# Antibody design against a Corynebacterium acyl carrier protein

The target, acyl carrier protein from Corynebacterium: MEISREAQEKLARALGGGSSDDQSESAADAVEDVTTLGRIARIIEDVSGVDKEVVTAESDLTADLDLSSVSLIEISVKMEDALRVRIEDEDIWSAKTVSDLVDLAENPKGSSPA

The starting antibody Fv, numbered sequentially along each chain: VH: QVQLKQSGPGLVQPSQSLSITCTVSGFPFYLYKMHWVRQSPGKGLEWLGVISAIGSTSYNTPFTSRLSINKDNSKSQVFFKMNSLQSNDTAIYYCARFPEGSRYGRSYWGQGTLVTVSA VL: DILLTQSPVILSVSPGERVSFSCRASQSVRNYLHWYQQRTNGSPRLLIKYTTRLVDGIPSRFSGSGSGTDFTLSINSVESEDIADYYCQQTHRYPYTFGAGTKLELK

In silico complex, binder last:
Amino acid sequence: MEISREAQEKLARALGGGSSDDQSESAADAVEDVTTLGRIARIIEDVSGVDKEVVTAESDLTADLDLSSVSLIEISVKMEDALRVRIEDEDIWSAKTVSDLVDLAENPKGSSPA
Amino acid sequence: QVQLKQSGPGLVQPSQSLSITCTVSGFPFYLYKMHWVRQSPGKGLEWLGVISAIGSTSYNTPFTSRLSINKDNSKSQVFFKMNSLQSNDTAIYYCARFPEGSRYGRSYWGQGTLVTVSA
Amino acid sequence: DILLTQSPVILSVSPGERVSFSCRASQSVRNYLHWYQQRTNGSPRLLIKYTTRLVDGIPSRFSGSGSGTDFTLSINSVESEDIADYYCQQTHRYPYTFGAGTKLELK
Repeated sequence: MEISREAQEKLARALGGGSSDDQSESAADAVEDVTTLGRIARIIEDVSGVDKEVVTAESDLTADLDLSSVSLIEISVKMEDALRVRIEDEDIWSAKTVSDLVDLAENPKGSSPA
Repeated sequence: QVQLKQSGPGLVQPSQSLSITCTVSGFPFYLYKMHWVRQSPGKGLEWLGVISAIGSTSYNTPFTSRLSINKDNSKSQVFFKMNSLQSNDTAIYYCARFPEGSRYGRSYWGQGTLVTVSA
Repeated sequence: DILLTQSPVILSVSPGERVSFSCRASQSVRNYLHWYQQRTNGSPRLLIKYTTRLVDGIPSRFSGSGSGTDFTLSINSVESEDIADYYCQQTHRYPYTFGAGTKLELK
């Protein structure tokens, strides 16, 4: 049985709009936004226009992604809002790679010394 | 300064292929998506597809069978190819960067390539 | 596909008047709505991105408002250089789509 893409999209929207604890309707969105890395890559794209598909954990924020200090501040503000974390200016200025941003998001208080 | 310079043929015979090259300068091309749009009297501005920074593509549904977008990051070039042209494919074709970034996203458009499909 | 409906088709005004351009989306595009100006023989030129953000180099007489499905571009005092076609674009979901345009002309 074939259902058009348009019909499938309409059905998915209808089913997802009213269900409690239904995690299946957001699976496609969840794949893109499930990981902290994926969510940060989206934020980088939304602020800077850098394609989220080029972003890896190993990406250097300035040398690889060409992000300015102003862009990084805006990214940190959007991370605080979207991920509900607190990021101090000192922490964002010390970040070198995208994995450093992931660490800030997953360990928001600067975490215990390792 | 940013430039998107398009080259390619203006007159195409029916059933032939259209090829346009978009050469980009003035920004780090390999970091951004590049889009193709055409503009015709019948359908106005119509999004055709996109190539991601890493080379993956997404095409508007009517064009999936006959559209191919490729890029060469070393030359800062995007290549547009569309097969099996008919008269209703007569349009101005643009390469573009869209403002996909709320603060620093920028929009740049090529000069356009008028493509006429003769009868 | 998200349909963008622009109205009116043509706006005829005198210099110095305020004008508004309407763009309505068939479903929510959140704030991923952009406005372009296209002069005769020119490529589209971005005026407003993300509903309200004025692009650097665009005169402050241009402004944007709205959200979700209902969007407005405004020029608070039309100048002769504003004679052009105006288009809205959504970048919320593929395929990206444009409105059919509104032509601004002087009386």

Nothing here has been measured: all structures and effects on binding are model predictions.

## Heavy-chain loops along the target's Asp46 to Val54

Step 1. What happens with heavy-chain phenylalanine in place of Tyr30, glutamine in place of Ile54 and phenylalanine in place of Tyr104?

Prediction: The rank is essentially unchanged, and the starting design remains the current lead. The pose shifts, with Phe30 as peripheral as the tyrosine was. Gln54 trades packing on the target's Val54 for a hydrogen bond to the Glu53 backbone. Phe104 keeps the backbone bond to target Val47, suggesting that the tyrosine hydroxyl is dispensable.

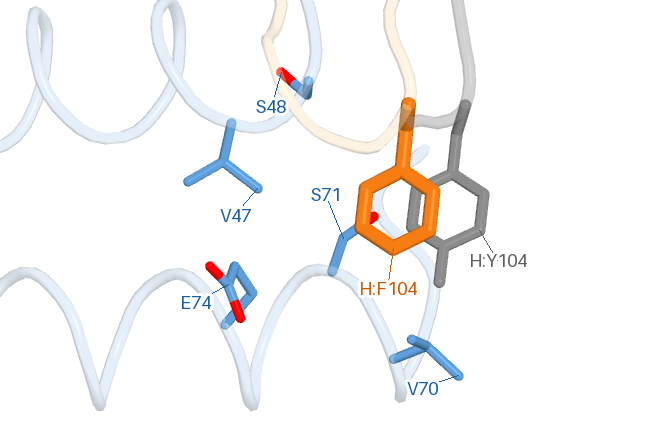
Heavy-chain phenylalanine (orange) in place of Tyr104 (gray), with target residues including Val47, Val70 and Ser71 in blue. Here and below, any dashes link polar atoms that lie close in one sampled model; a bond that most other predictions lack is treated as absent in the text.

Step 2. How does the antibody fare with heavy-chain aspartate in place of Tyr32 and arginine in place of Ser102, plus light-chain phenylalanine in place of Tyr32?

Prediction: It ranks far lower, with no reliable pose. Heavy-chain Tyr32 had covered the target's Gly49 and Val50, and Ser102 had bonded to the Asp46 backbone, while the light-chain tyrosine only grazed the target. A charge may suit that nonpolar patch poorly.

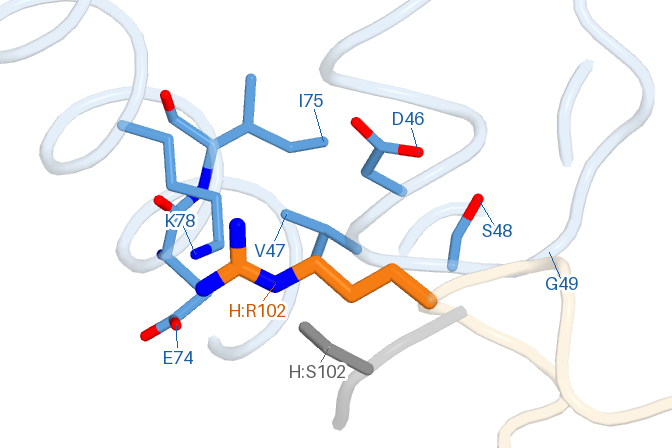
Heavy-chain arginine in place of Ser102, overlaid on the earlier pose near target Asp46 and Val47.

Step 3. What follows from heavy-chain glutamine in place of Ala53 and serine in place of Glu100?

Prediction: Binding is predicted to weaken sharply, and the docking becomes uncertain. Ala53 had nestled against the target's Asp51, bonding through its backbone, whereas Glu100 hardly made contact. Glutamine may simply lack room.

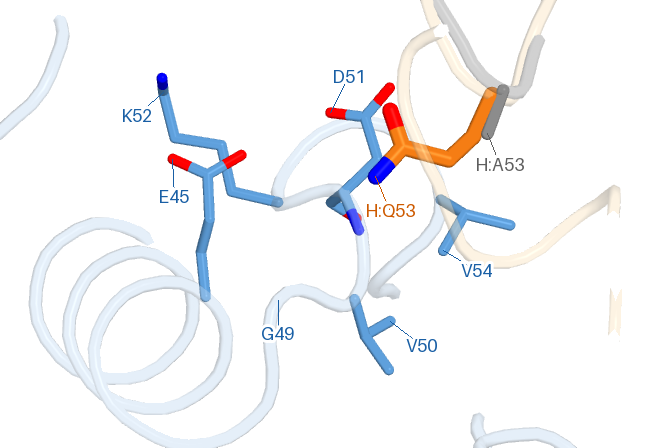
Heavy-chain glutamine in place of Ala53, overlaid on the earlier pose near target Asp51.

Step 4. What about heavy-chain leucine in place of Ile54 and isoleucine in place of Tyr104?

Prediction: The variant ranks level with the current lead, which stays. Leu54 rests on the target's Glu53 and Val54 as isoleucine did, though heavy-chain Leu31 loses Val54. Ile104 packs on target Ser48 instead of Val47 and Ser71, but keeps the Val47 backbone bond, so a ring seems unnecessary.

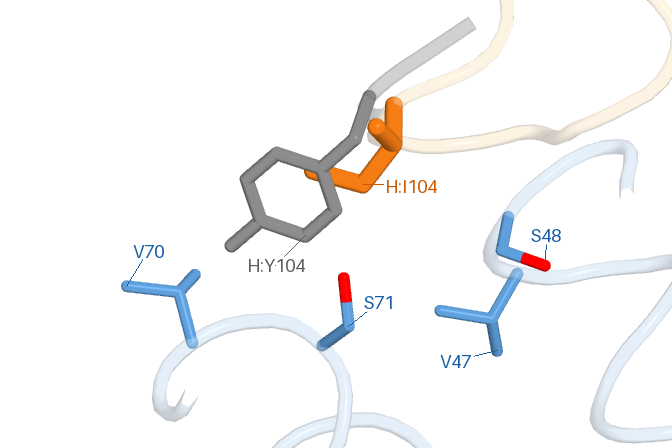
Heavy-chain isoleucine in place of Tyr104, beside target Val47 and Ser48.

Step 5. What is the effect of heavy-chain valine in place of Tyr30, lysine in place of Arg97 and leucine in place of Ser102?

Prediction: The design ranks lower. Leu102 makes backbone bonds to the target's Asp46 and Val47 but has no hydroxyl to offer. Val30 stays marginal, Lys97 loses arginine's faint touch on target Ser48, and heavy-chain Leu31 slips off Val54. No single change clearly explains the decline.

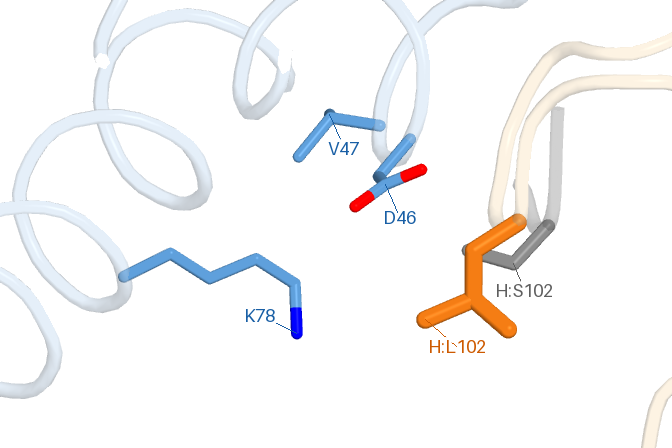
Heavy-chain leucine in place of Ser102 near target Asp46 and Val47, with the earlier binder overlaid on the new pose.

## CDR-H3 near the target's Glu74

Step 6. What comes of heavy-chain serine in place of Arg103 and arginine in place of Tyr104, with light-chain glutamine in place of Arg93?

Prediction: The combination is predicted to strengthen binding and becomes the current lead. Ser103 replaces a salt bridge to the target's Glu74 with a hydrogen bond and packs against Val47. Arg104 retains the backbone bond and packing at Val47, while light-chain position 93 makes no lasting contact either way. A short polar residue may seat the loop better, though no mutation is tested alone.

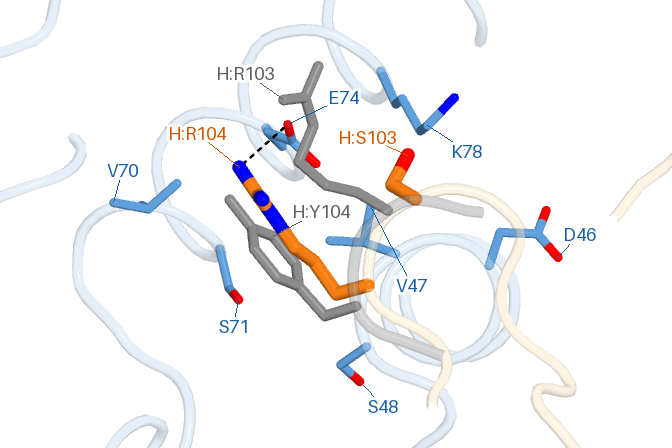
Heavy-chain serine in place of Arg103 and arginine in place of Tyr104, near target Val47 and Glu74.

## CDR-H1 and its neighbours at the target's Val50

Step 7. How does the current lead respond to heavy-chain histidine in place of Tyr32, threonine in place of Ser52 and serine in place of Arg97?

Prediction: Its rank falls steeply. His32 still covers the target's Gly49 and Val50, adding a bond to the Gly49 backbone, and Thr52 still bonds to Glu53. Ser97 makes no stable contact. However, the pose shifts, separating heavy-chain Pro28 from target Asp66 and heavy-chain Ser56 from Glu53, which may outweigh the local gain.

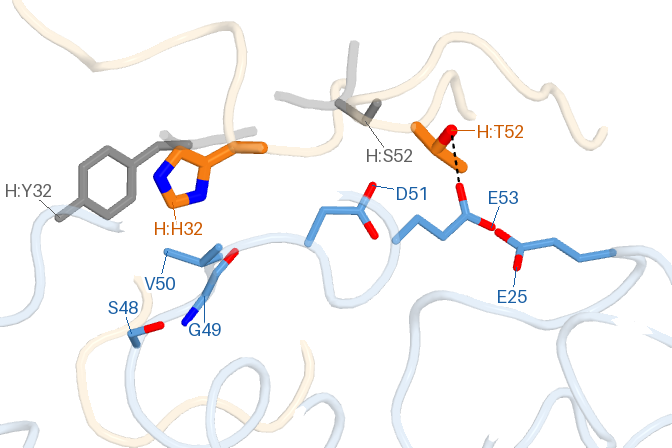
Heavy-chain histidine in place of Tyr32 and threonine in place of Ser52, near target Gly49, Val50 and Glu53.

Step 8. What happens with heavy-chain serine in place of Leu31, glutamine in place of Tyr32 and histidine in place of Arg104?

Prediction: Much weaker binding is expected. Leu31 and Tyr32 had together covered the target's Val50, whereas their replacements bond to the backbone of Asp64 and Leu65. His104 leaves target Val47 for Val70 and Ser71, and the shifted pose breaks the salt bridge from heavy-chain Lys33 to target Glu45. Polar bonds seem a poor substitute for burying nonpolar surface.

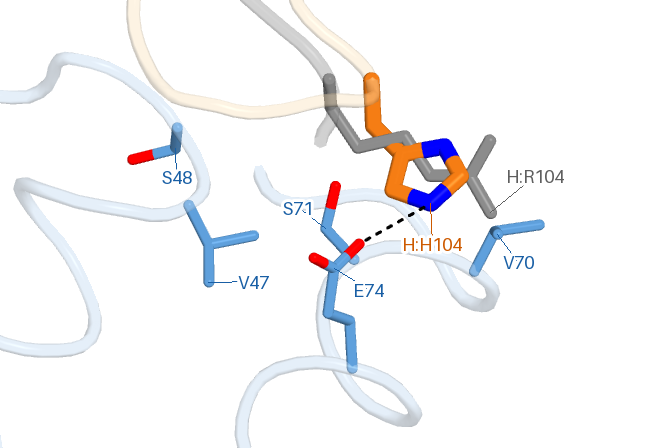
Heavy-chain histidine in place of Arg104, near target Val47, Val70 and Ser71.

Step 9. What about heavy-chain phenylalanine in place of Leu31, threonine in place of Ile54 and glutamine in place of Gly105?

Prediction: This variant ranks far lower and has no dependable pose. Leu31 had fitted among the target's Val50, Val54 and Leu65, Ile54 had lain on Glu53 and Val54, and Gly105 had skimmed Val47 and Ser48. Extra bulk at 31 or 105 could disturb that fit.

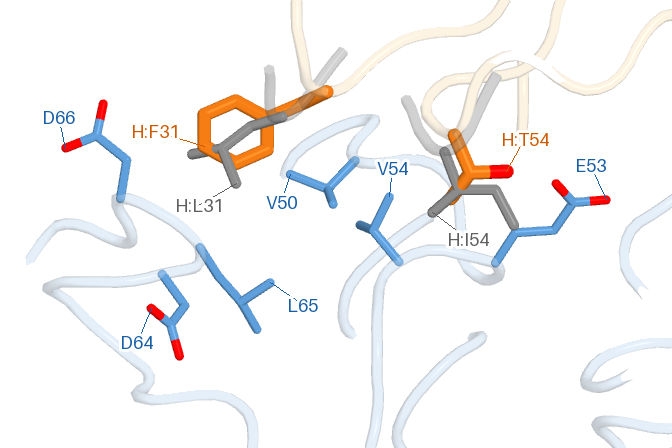
Heavy-chain phenylalanine in place of Leu31 and threonine in place of Ile54, near target Val50, Val54 and Leu65.

## CDR-H3 and flanking loops at the target's Glu45 to Gly49

Step 10. What results from heavy-chain asparagine in place of Ser56 and serine in place of Gly101?

Prediction: The pair ranks higher and is carried forward as the current lead. Asn56 preserves the hydrogen bond to the target's Glu53. Where glycine barely reached, Ser101 bonds to the target's Asp46 backbone, taking over from heavy-chain Ser102. In the shifted pose, heavy-chain Glu100 settles on target Val47, Ser48 and Gly49. This closer seating plausibly outweighs the loss of packing on target Val54.

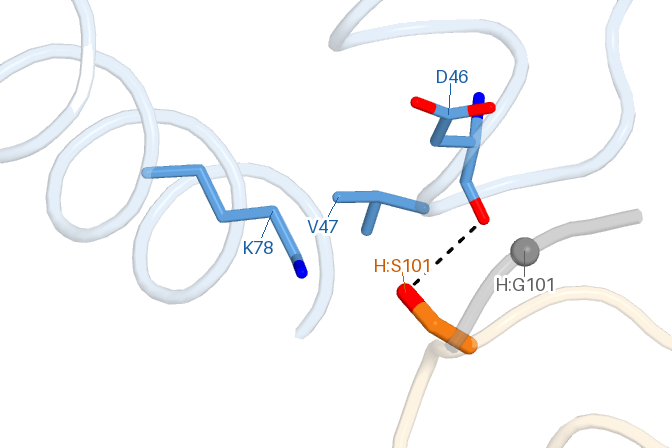
Heavy-chain serine in place of Gly101 near target Asp46, with the earlier binder overlaid on the new pose.

Step 11. What is the effect of heavy-chain isoleucine in place of Lys33 and alanine in place of Ser103?

Prediction: The pair is predicted to weaken binding greatly, leaving the pose unresolved. Lys33 had formed a salt bridge with the target's Glu45 and lain against Asp51, albeit near the like-charged Lys52. Ser103 had bonded to Glu74. Nonpolar side chains probably leave these acidic groups without partners.

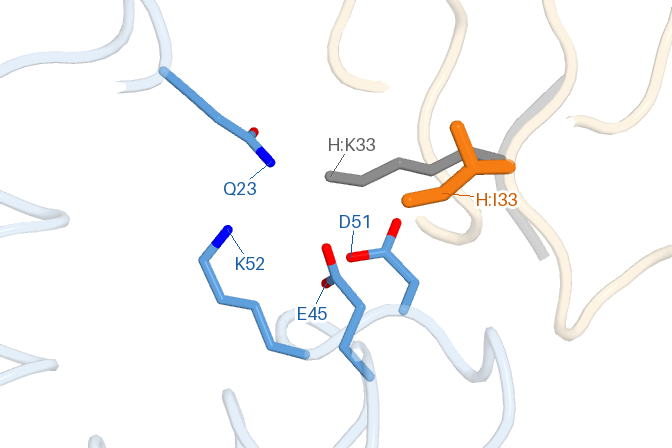
Heavy-chain isoleucine in place of Lys33, overlaid on the earlier pose near target Glu45, Asp51 and Lys52.

Step 12. How does the antibody fare with heavy-chain aspartate in place of Glu100 and glycine in place of Ser102?

Prediction: It ranks higher, and both mutations join the current lead. Asp100 keeps the packing on the target's Val47, Ser48 and Gly49. Gly102 gives up serine's side-chain contacts but holds the backbone bond to Val47. Meanwhile, heavy-chain Ser101 gains packing and a side-chain bond with target Asp46, so trimming its neighbours may let it sit closer.

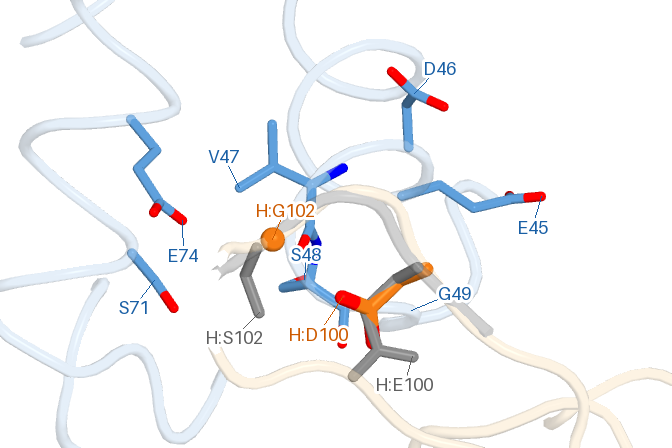
Heavy-chain aspartate in place of Glu100 and glycine in place of Ser102, along target Asp46 to Gly49.

Step 13. What follows from heavy-chain lysine in place of Leu31, glycine in place of Asp100 and glycine in place of Ser101?

Prediction: Predicted binding drops heavily. Lys31 keeps the backbone bond to the target's Asp51 and reaches the Asp64 backbone, but loses leucine's packing on Val50 and Leu65. Gly100 only brushes the surface, and Gly101 forfeits serine's side-chain bonds to target Asp46 and Lys78. Backbone pairing alone appears insufficient.

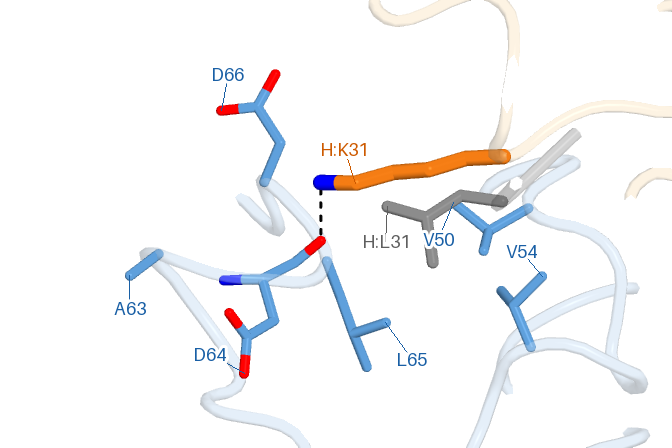
Heavy-chain lysine in place of Leu31, near target Val50, Asp64 and Leu65.

## Heavy-chain loops around the target's Gly49 to Glu53

Step 14. What comes of heavy-chain tryptophan in place of Tyr32 and threonine in place of Ile54?

Prediction: The design ranks much lower. Trp32 lies on the target's Ser48 and Gly49, abandoning Val50, while Thr54 keeps its packing on Glu53 and adds a hydrogen bond. The larger ring may fit poorly, but threonine's share cannot be separated.

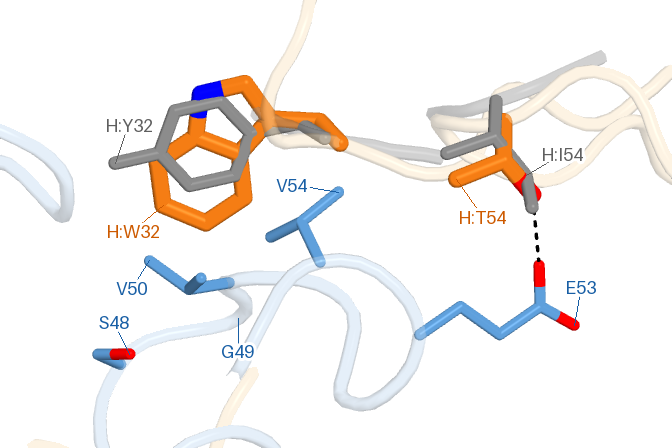
Heavy-chain tryptophan in place of Tyr32 and threonine in place of Ile54, near target Gly49, Val50 and Glu53.

Step 15. What happens with heavy-chain tryptophan in place of Ser52, glutamate in place of Arg97 and tyrosine in place of Arg104?

Prediction: The rank plunges, and no convincing pose emerges. Ser52 had bonded to the target's Glu53, while both arginines only grazed the surface. Tryptophan may crowd that site, and removing positive charge could hurt against so acidic a target.

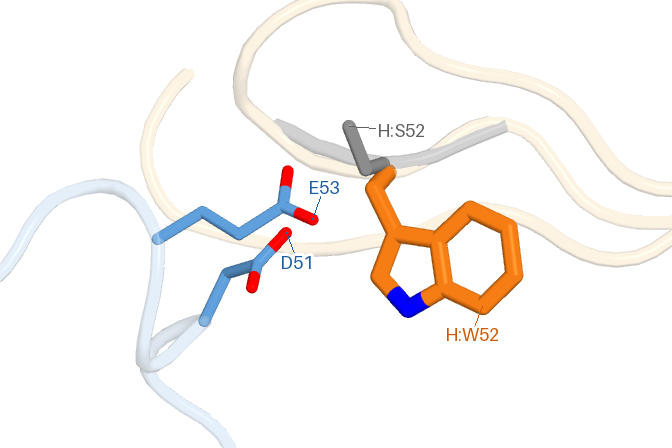
Heavy-chain tryptophan in place of Ser52, overlaid on the earlier pose near target Asp51 and Glu53.

Step 16. What about heavy-chain serine in place of Tyr32, serine in place of Arg97 and glycine in place of Ser101?

Prediction: These mutations are predicted to weaken binding severely. Neither new serine holds the target, and Gly101 loses the bonds to Asp46 and Lys78. The pose shifts, pulling heavy-chain Leu31 off target Val50. New contacts, including a salt bridge from heavy-chain Arg104 to target Asp66, apparently cannot compensate.

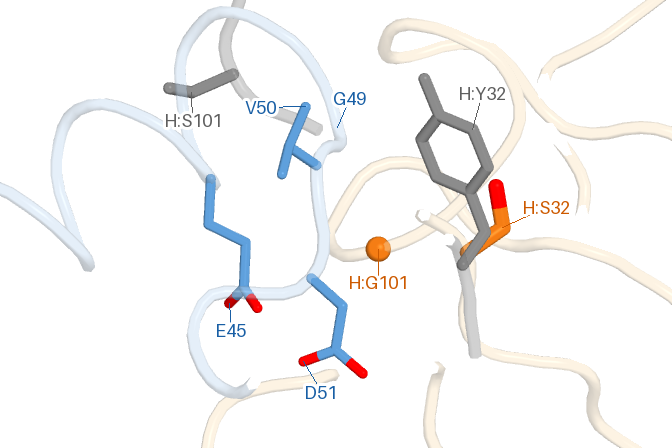
Heavy-chain glycine in place of Ser101 and serine in place of Tyr32 near target Gly49 and Val50, with the earlier binder overlaid on the new pose.

## What the target asks of a binder

The best design combines steps 6, 10 and 12, ranks far above the start and has a confidently predicted interface: VH: QVQLKQSGPGLVQPSQSLSITCTVSGFPFYLYKMHWVRQSPGKGLEWLGVISAIGNTSYNTPFTSRLSINKDNSKSQVFFKMNSLQSNDTAIYYCARFPDSGSRGRSYWGQGTLVTVSA VL: DILLTQSPVILSVSPGERVSFSCRASQSVRNYLHWYQQRTNGSPRLLIKYTTRLVDGIPSRFSGSGSGTDFTLSINSVESEDIADYYCQQTHQYPYTFGAGTKLELK

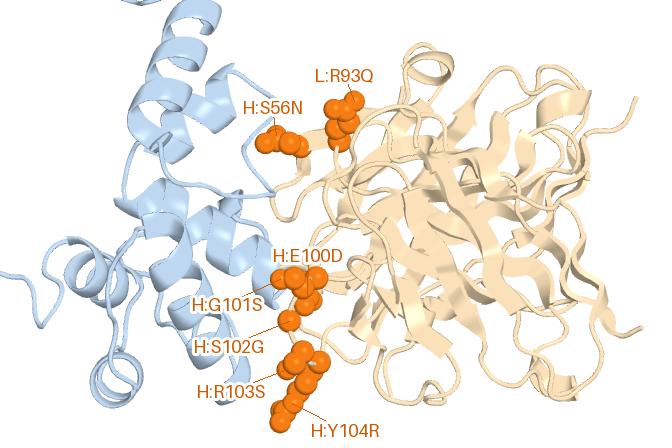
The final complex, with the target in pale blue, the antibody in pale orange and mutated side chains as orange spheres.

The predictions favor nonpolar cover for the target's Gly49, Val50 and Leu65, supplied by heavy-chain Leu31 and Tyr32. They also favor polar partners for its acidic residues: heavy-chain Lys33 for Glu45, and Ser52 and Asn56 for Glu53, with a small Ala53 against Asp51. Light-chain Arg30 and Tyr32 add contacts to target Asp21 and Asp22.

In CDR-H3, short side chains are preferred. Asp100 rests on the target's Val47 to Gly49, Ser101 bonds to Asp46 and Lys78, Gly102 pairs with the Val47 backbone, and Ser103 bonds to Glu74. Heavy-chain positions 30, 54 and 104 tolerate some substitutions.

The predictions argue against bulk at heavy-chain 52, 53 or 102, stripping the polar groups from 33, 101 or 103, and replacing Leu31, Tyr32 or even the barely contacting Arg97. Because mutations always came in groups, each of these position-by-position preferences remains an inference.